# Designing a minibinder against a flavodoxin domain-containing protein

The target is a flavodoxin domain-containing protein from Dorea longicatena.

Target sequence: MILYFSATGNGKYIAEQIAEKTDEKCMSIVDCICEDKYCFSNEKIFGMVVPTYFWRLPRIVAEYLGKLRIENCGYTFFLASYGTTTGEAGSMAKKIMAHNGQNFDAYYSVIMLDTWTPVFDLTNKNRVDKWLSDGKKQLKLVIGNIMSKRKGNFVDRKLYSRKPEL

Starting binder sequence: GRRRRFTPEAVQAMMQRSKEFARKLEGNKDLQEELKEFLKEFEAFMKDYEEAKKSDNKKRAKFFRRIMEQLFEEFEEFLNYVEERLQ

Structure prediction before any mutation:
């Protein structure tokens, strides 16, 4: 089961690519909350795909993680998509899970794919092409690690940057 | 905080405030990028909220309103953070 929190479709796209390769299902965290679905047991793979907001975990995602129960799952992962850095998103997720005696087997990141914005139409084509290439490369590596059930933190340490000084 | 009202007028005021900050942030690419990516998410969830209201799904519309209220608070906190750091 691959959960995602996404409005722009980037997180949904990432989750769908992973689910296809792993023969898993996707579900929106919005739909999980609306259906009071917080417990997942006996999943072969359980993962989450979430954005970063201002270098942090979104509040709605943090609230969901606080209620989440994962039991007897074969492999678990957390994936943060990012524009500049993931910041505290991974450490916040780990702390929330640990408070309830839980953890993810692996932590990943993928640079955000820019799919819906008037600001990024034709005026930024070269920058858009670079983001799509970098994001595809990162996603391919992440899927390979998931298929091999690799454990650990695979987020580049450079992405742990705190809020930049103004 | 919790007393902050999510209204069309409050959203319009916050969007105007963000345009002013976008000009002030011209020399800070990281802050501009964070603001831009957040605004994409905010606008897309706003669209989902408006669609839920049109579909007469009161439970779903109420939930998207809650998401919008949290996003609005996160947005306000970011703009306050930036304002404290600007001269």
């Amino acid at each position: 089961m691959i959960l995602y929190f996404s409005a722009t479709g980037n997180g949904k796209y990432i989750a769908e690519q992973i689910a296809e390769k792993t023969d898993e299902k996707c579900m929106s965290i919005v739909d999980c909350i609306c259906e009071d679905k917080y417990c997942f047991s006996n999943e072969k793979i359980f993962g989450m795909v979430v954005p970063t907001y201002f270098w942090r975990l979104p509040r709605i995602v943090a609230e969901y993680l606080g209620k989440l129960r994962i039991e007897n799952c074969g492999y678990t992962f957390f994936l943060a998509s990012y524009g500049t850095t993931t910041g505290e998103a991974g450490s916040m997720a780990k702390k929330i899970m640990a408070h309830n005696g839980q953890n993810f087997d692996a932590y990943y990141s993928v640079i955000m794919l820019d799919t819906w914005t008037p600001v990024f139409d034709l005026t930024n084509k070269n920058r858009v092409d670079k983001w799509l290439s970098d994001g595809k490369k990162q996603l391919k590596l992440v899927i390979g690690n998931i298929m091999s059930k690799r454990k650990g933190n695979f987020v580049d340490r450079k992405l742990y940057s705190r809020k930049p000084e103004l | 905080g919790r007393r902050r009202r999510f209204t069309p007028e409050a959203v319009q005021a916050m969007m105007q405030r963000s345009k002013e900050f976008a000009r002030k942030l011209e020399g800070n690419k990281d802050l501009q990028e964070e603001l831009k990516e957040f605004l994409k998410e905010f606008e897309a969830f706003m669209k989902d909220y408006e669609e839920a209201k049109k579909s007469d799904n009161k439970k779903r519309a109420k939930f998207f309103r809650r998401i919008m209220e949290q996003l609005f608070e996160e947005f306000e906190e970011f703009l306050n953070y930036v304002e404290e750091r600007l001269q």

All structures and binding changes described here are computed predictions, not laboratory measurements.

Variant 1. Problem: What happens when the binder changes from K to G at position 40 and R to K at 66? K40 pairs with target D114 and rests on T117, while R66 forms a salt bridge with target E63. Solution: Computed binding holds steady, so the starting design remains the running best. K66 keeps its salt bridge, but G40 only grazes target T8, suggesting that K40's contacts are dispensable.

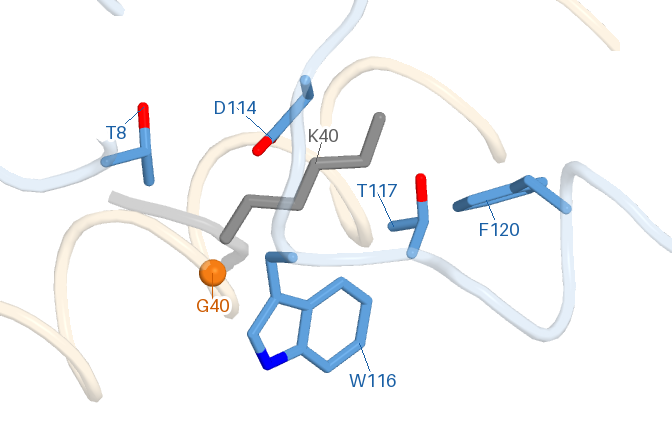
K to G at binder position 40, with the old side chain in gray, the new in orange, and target residues including T8, D114 and T117 in blue. In every panel, a dashed line is a polar contact in that particular model; the description keeps to bonds found in a majority of the models.

Variant 2. Problem: How do L to Q at position 31 and F to H at 75 fare? L31 lies against target W55 and L166, and F75 brushes target F54. Solution: Predicted affinity decreases, and both mutations are dropped. Q31 retains only L166, H75 meets F54, and binder E34 loses its hydrogen bond to W55. Either new polar side chain could be responsible.

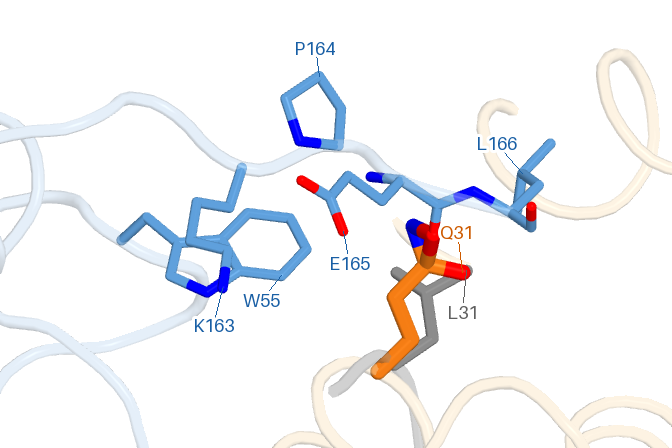
L to Q at binder position 31, near target W55 and L166.

Variant 3. Problem: What follows from E to W at position 74 and Y to E at 81? E74 hydrogen-bonds to the backbone of target R59. Y81 bonds to the backbone of target P164 and leans on L166. Solution: This is a predicted loss, and the running best stands. W74 spreads across target F54, R56, P58 and R59, while E81 makes no lasting contact. The extra packing may not repay the lost hydrogen bonds.

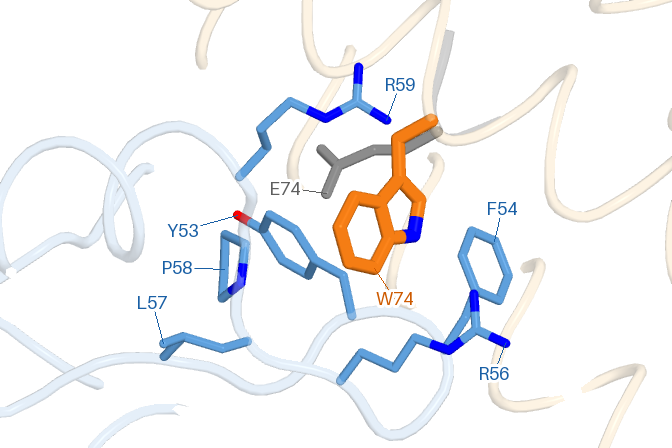
E to W at binder position 74, beside target F54, R56, P58 and R59.

Variant 4. Problem: What about E to K at position 41 and E to Y at 73? E41 hydrogen-bonds to target Y53 and to the side chain and backbone of T8. E73 pairs with target R59. Solution: Computed binding goes down sharply, so neither is kept. K41 touches target A7, Y53 and D114 without those hydrogen bonds, and Y73 hardly reaches R59. Lysine cannot accept hydrogen bonds as glutamate does, though the lost salt bridge may also contribute.

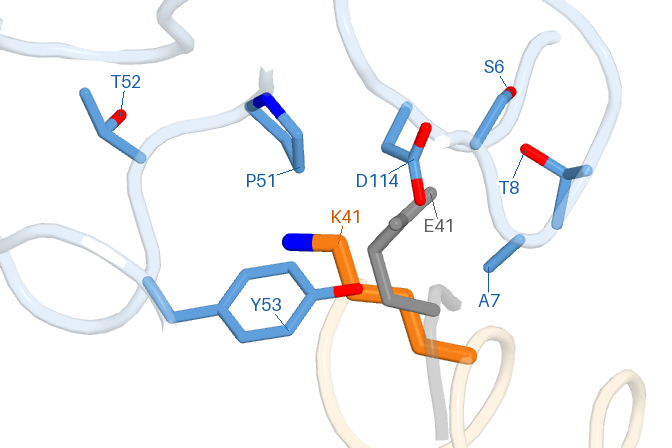
E to K at binder position 41, among target A7, T8, Y53 and D114.

Variant 5. Problem: How does the binder respond to E to M at position 74 and R to V at 85? E74 bonds to the target's R59 backbone, and R85 rests on target L166. Solution: Predicted affinity is about the same, and the running best stays. M74 lies against target Y53, F54 and R59, while V85 has no stable contact. Nonpolar packing can apparently stand in for the hydrogen bond at 74.

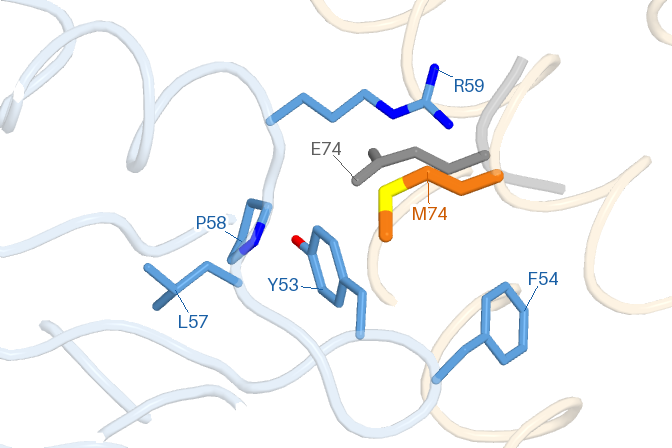
E to M at binder position 74, next to target Y53, F54 and R59.

Variant 6. Problem: What does L to M at position 31 do alone? The leucine contacts target W55 and L166. Solution: Computed binding is essentially unchanged, and the mutation is set aside. M31 keeps L166 but leaves W55, so leucine's contact with that ring seems to add little.

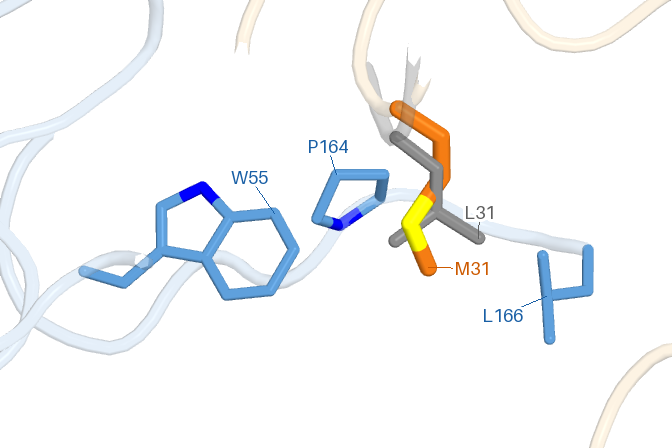
L to M at binder position 31, near target W55, P164 and L166.

Variant 7. Problem: And L to E at position 31, replacing the same leucine against target W55 and L166? Solution: This variant is predicted to bind better and becomes the running best. E31 stays against W55 and leaves L166. Binder R85 also leaves L166, and binder E33 loses a salt bridge to target R127. These contacts do not explain the gain.

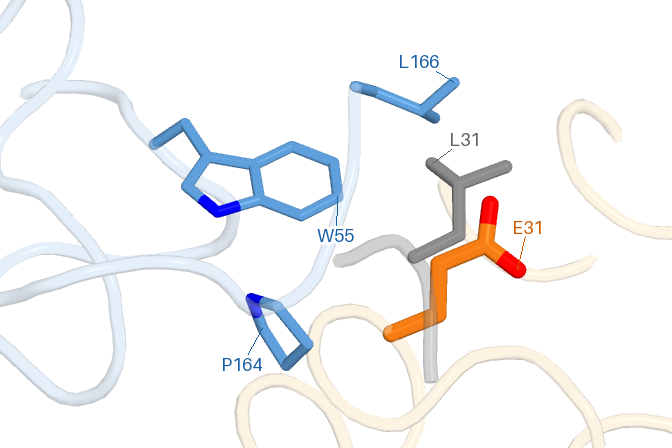
L to E at binder position 31, near target W55, P164 and L166.

Variant 8. Problem: What comes of K to Y at position 40 and F to Y at 78? K40 pairs with target D114, and F78 sits against target F54 and W55. Solution: Predicted affinity decreases, and the pair is discarded. Y40 touches target T8, T117 and P118, while Y78 keeps the same aromatic partners. Variant 1 tolerates losing the D114 salt bridge, so bulk at 40 or the added hydroxyl at 78 is a likelier cause.

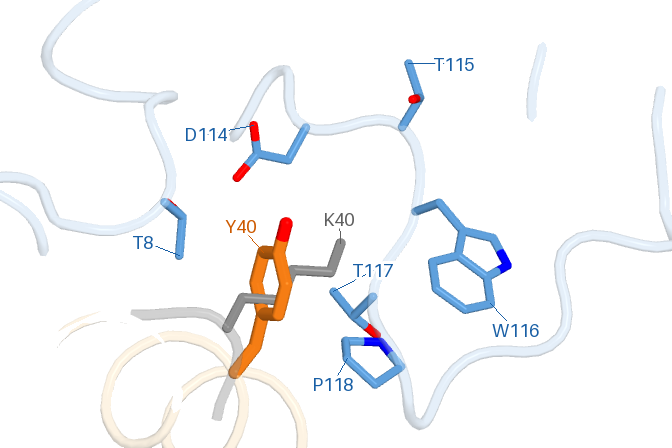
K to Y at binder position 40, beside target T8, D114, T117 and P118.

Variant 9. Problem: What is the effect of N to D at position 28, a binder loop residue with no regular target contact? Solution: Computed binding barely moves, and N28 stays. D28 also remains clear of the target, probably leaving its charge little to act on.

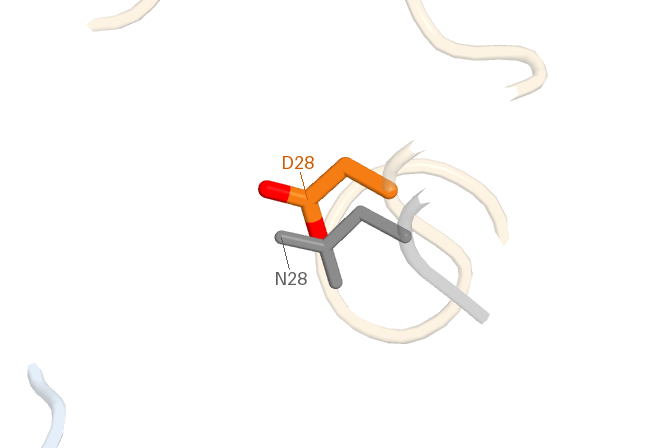
N to D at binder position 28, with no target residue close enough to draw.

Variant 10. Problem: How does E to L at position 41 fare alone? E41 hydrogen-bonds to the target's A7 and T8 backbone and its T8 and Y53 side chains. Solution: The result is a predicted loss, so E41 stays. L41 merely rests on Y53, and binder F38 loses contact with that ring. Together with variant 4, this suggests that the site needs a hydrogen-bond acceptor.

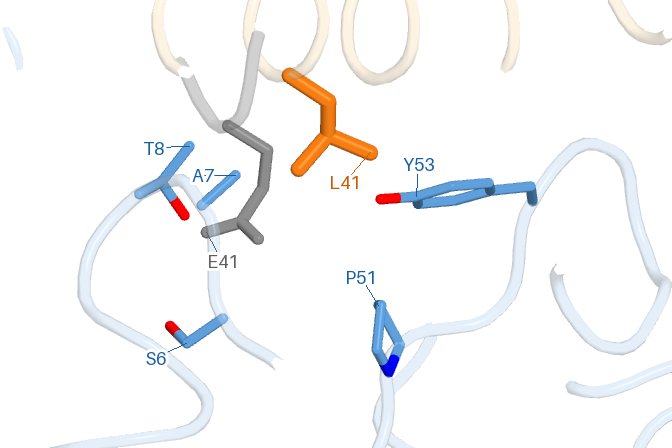
E to L at binder position 41, among target A7, T8 and Y53.

Variant 11. Problem: What happens with E to Y at position 34? E34 lies against target F54 and W55, hydrogen-bonding to W55, T84 and the backbone of F54 and T84. Solution: Predicted affinity decreases steeply, and the mutation is rejected. Y34 still touches both rings but makes none of the hydrogen bonds. Despite its aromatic surroundings, this spot seems to need a smaller polar group that can reach the target's loops.

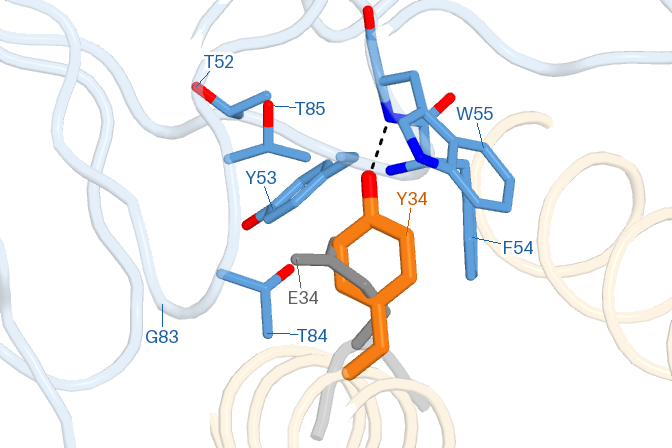
E to Y at binder position 34, beside target F54, W55 and T84.

Variant 12. Problem: What do E to Y at position 33 and F to L at 75 bring? E33 touches target T84 and sits near the like-charged D114, while F75 skims target F54. Solution: Computed binding goes up, making this the running best. Y33 covers target G83 and T84, and L75 still only skims F54. Binder E34 loses its hydrogen bonds to F54 and W55 but keeps T84. Relief of charge repulsion is a plausible reason for the gain, though neither mutation is tested alone.

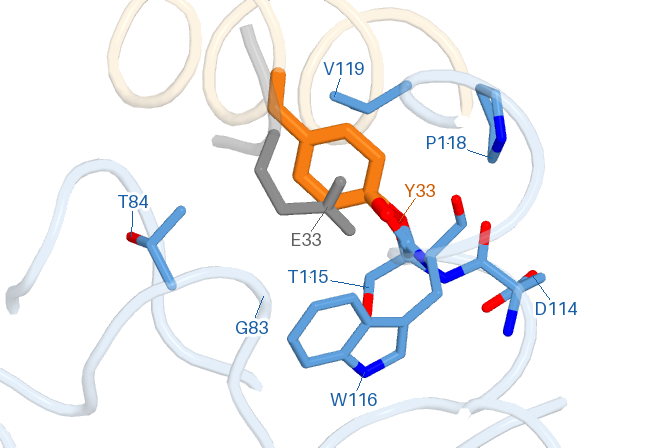
E to Y at binder position 33, near target G83, T84 and D114.

Variant 13. Problem: What about E to Q at position 34? E34 now rests on target W55 and hydrogen-bonds to T84. Solution: Predicted affinity stays level, and E34 is retained. Q34 bonds to the backbone of target F54 and W55, while binder D30 picks up bonds to W55 and T84. Set beside variant 11, this suggests that size and hydrogen bonding matter more here than charge.

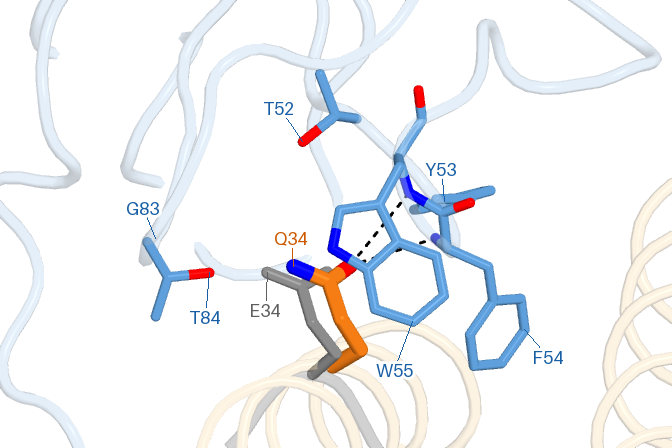
E to Q at binder position 34, beside target F54, W55 and T84.

Variant 14. Problem: What follows from E to A at position 31, where the glutamate lies against target W55? Solution: There is no clear change in computed binding, so E31 stays. A31 only grazes target W55 and L166, while binder V82 and R85 settle on L166. The predicted gain in variant 7 may therefore owe more to removing leucine than to adding charge.

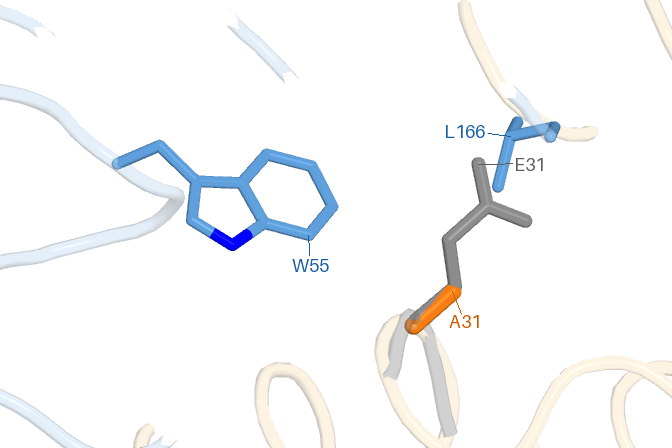
E to A at binder position 31, near target W55 and L166.

Variant 15. Problem: How do K to I at position 59 and F to V at 63 fare? K59 touches target C34, bonds to its backbone and pairs with target D36. F63 lies against target I33 and C34. Solution: The pair gives a predicted gain and becomes the running best. I59 keeps the C34 contact without the polar bonds, and V63 keeps both partners. Compact nonpolar side chains may sit better against this target helix, but the credit cannot be divided.

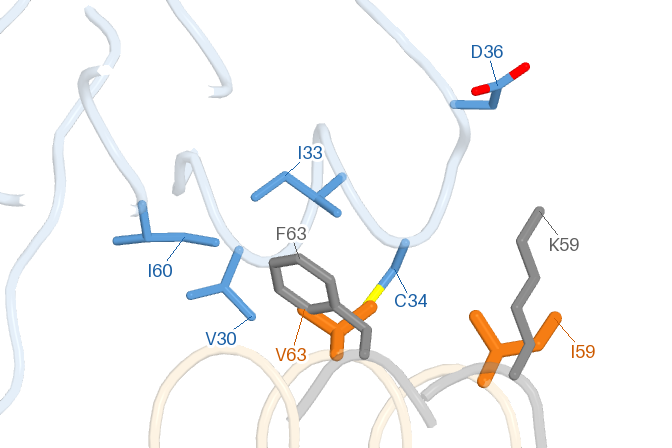
F to V at binder position 63 and K to I at 59, facing target I33, C34 and D36.

Variant 16. Problem: What happens with N to D at position 28 and R to K at 66 together? N28 has no steady partner, and R66 pairs with target E63. Solution: Computed binding is much as before, and the running best stands. D28 stays off the target, while K66 keeps the salt bridge and touches target I60. As in variant 1, either positive side chain seems to serve.

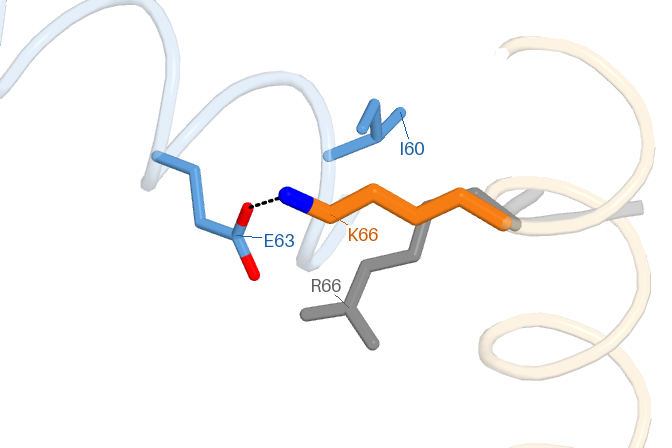
R to K at binder position 66, next to target I60 and E63.

Variant 17. Problem: What comes of L to F at position 35 and R to K at 60? L35 brushes target F54, and R60 pairs with target D31 while touching C34. Solution: This variant is predicted to bind worse and is dropped. Both new side chains keep the same partners, so the contacts offer no explanation.

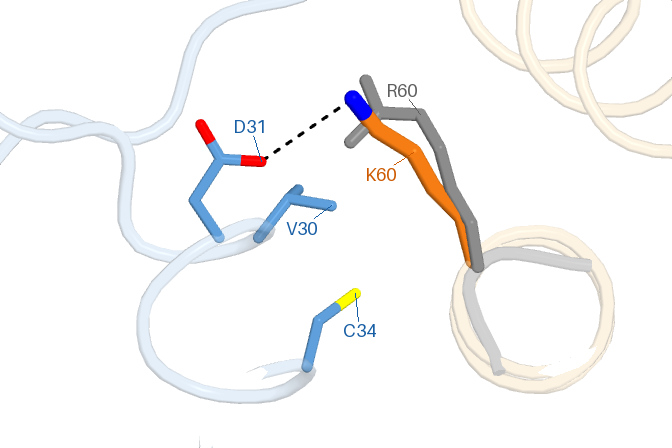
R to K at binder position 60, near target V30, D31 and C34.

The overall best is variant 15, with a large predicted gain over the start and a confidently modelled interface. It carries L to E at 31, E to Y at 33, K to I at 59, F to V at 63 and F to L at 75.

Final binder sequence: GRRRRFTPEAVQAMMQRSKEFARKLEGNKDEQYELKEFLKEFEAFMKDYEEAKKSDNKIRAKVFRRIMEQLFEELEEFLNYVEERLQ

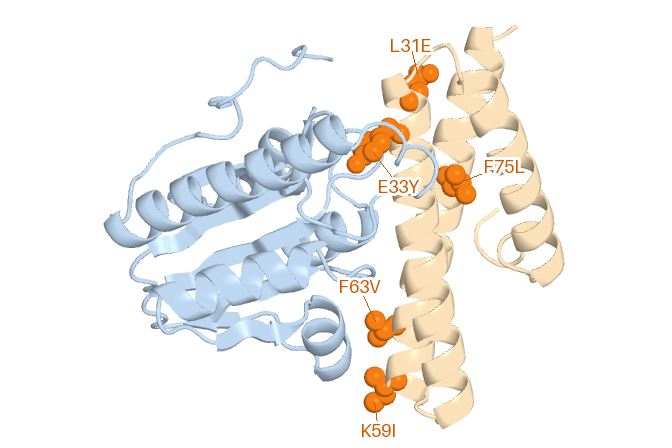
The final complex, with the target in pale blue, the binder in pale orange and side chains that differ from the start as orange spheres.

What does this target want from a binder? The predictions most clearly favor hydrogen bonds from the binder's second helix into the target's loops. Position 41 wants an acceptor such as glutamate for target T8 and Y53. Position 34 wants glutamate or glutamine near target W55 and T84. At 31, glutamate or alanine does better than leucine.

Around these, the favored design sets binder F38, L71 and F78 against the target's aromatic Y53, F54 and W55, and binder F45 against target F5 and A7, though these contacts are not tested singly. The predictions favor tyrosine at 33, over target G83 and T84, together with leucine at 75. They also favor compact nonpolar residues at 59 and 63 along the helix bearing target I33 and C34. The third helix matches the target's charges, with binder R60 facing D31, a positive residue at 66 facing E63, and binder E73 and E77 facing R59.

The predictions argue against leucine or lysine at 41 and tyrosine at 34. They also counsel caution with added bulk, since every variant that puts a new ring at 35, 40, 73 or 74 is a predicted loss, although each carries a second mutation.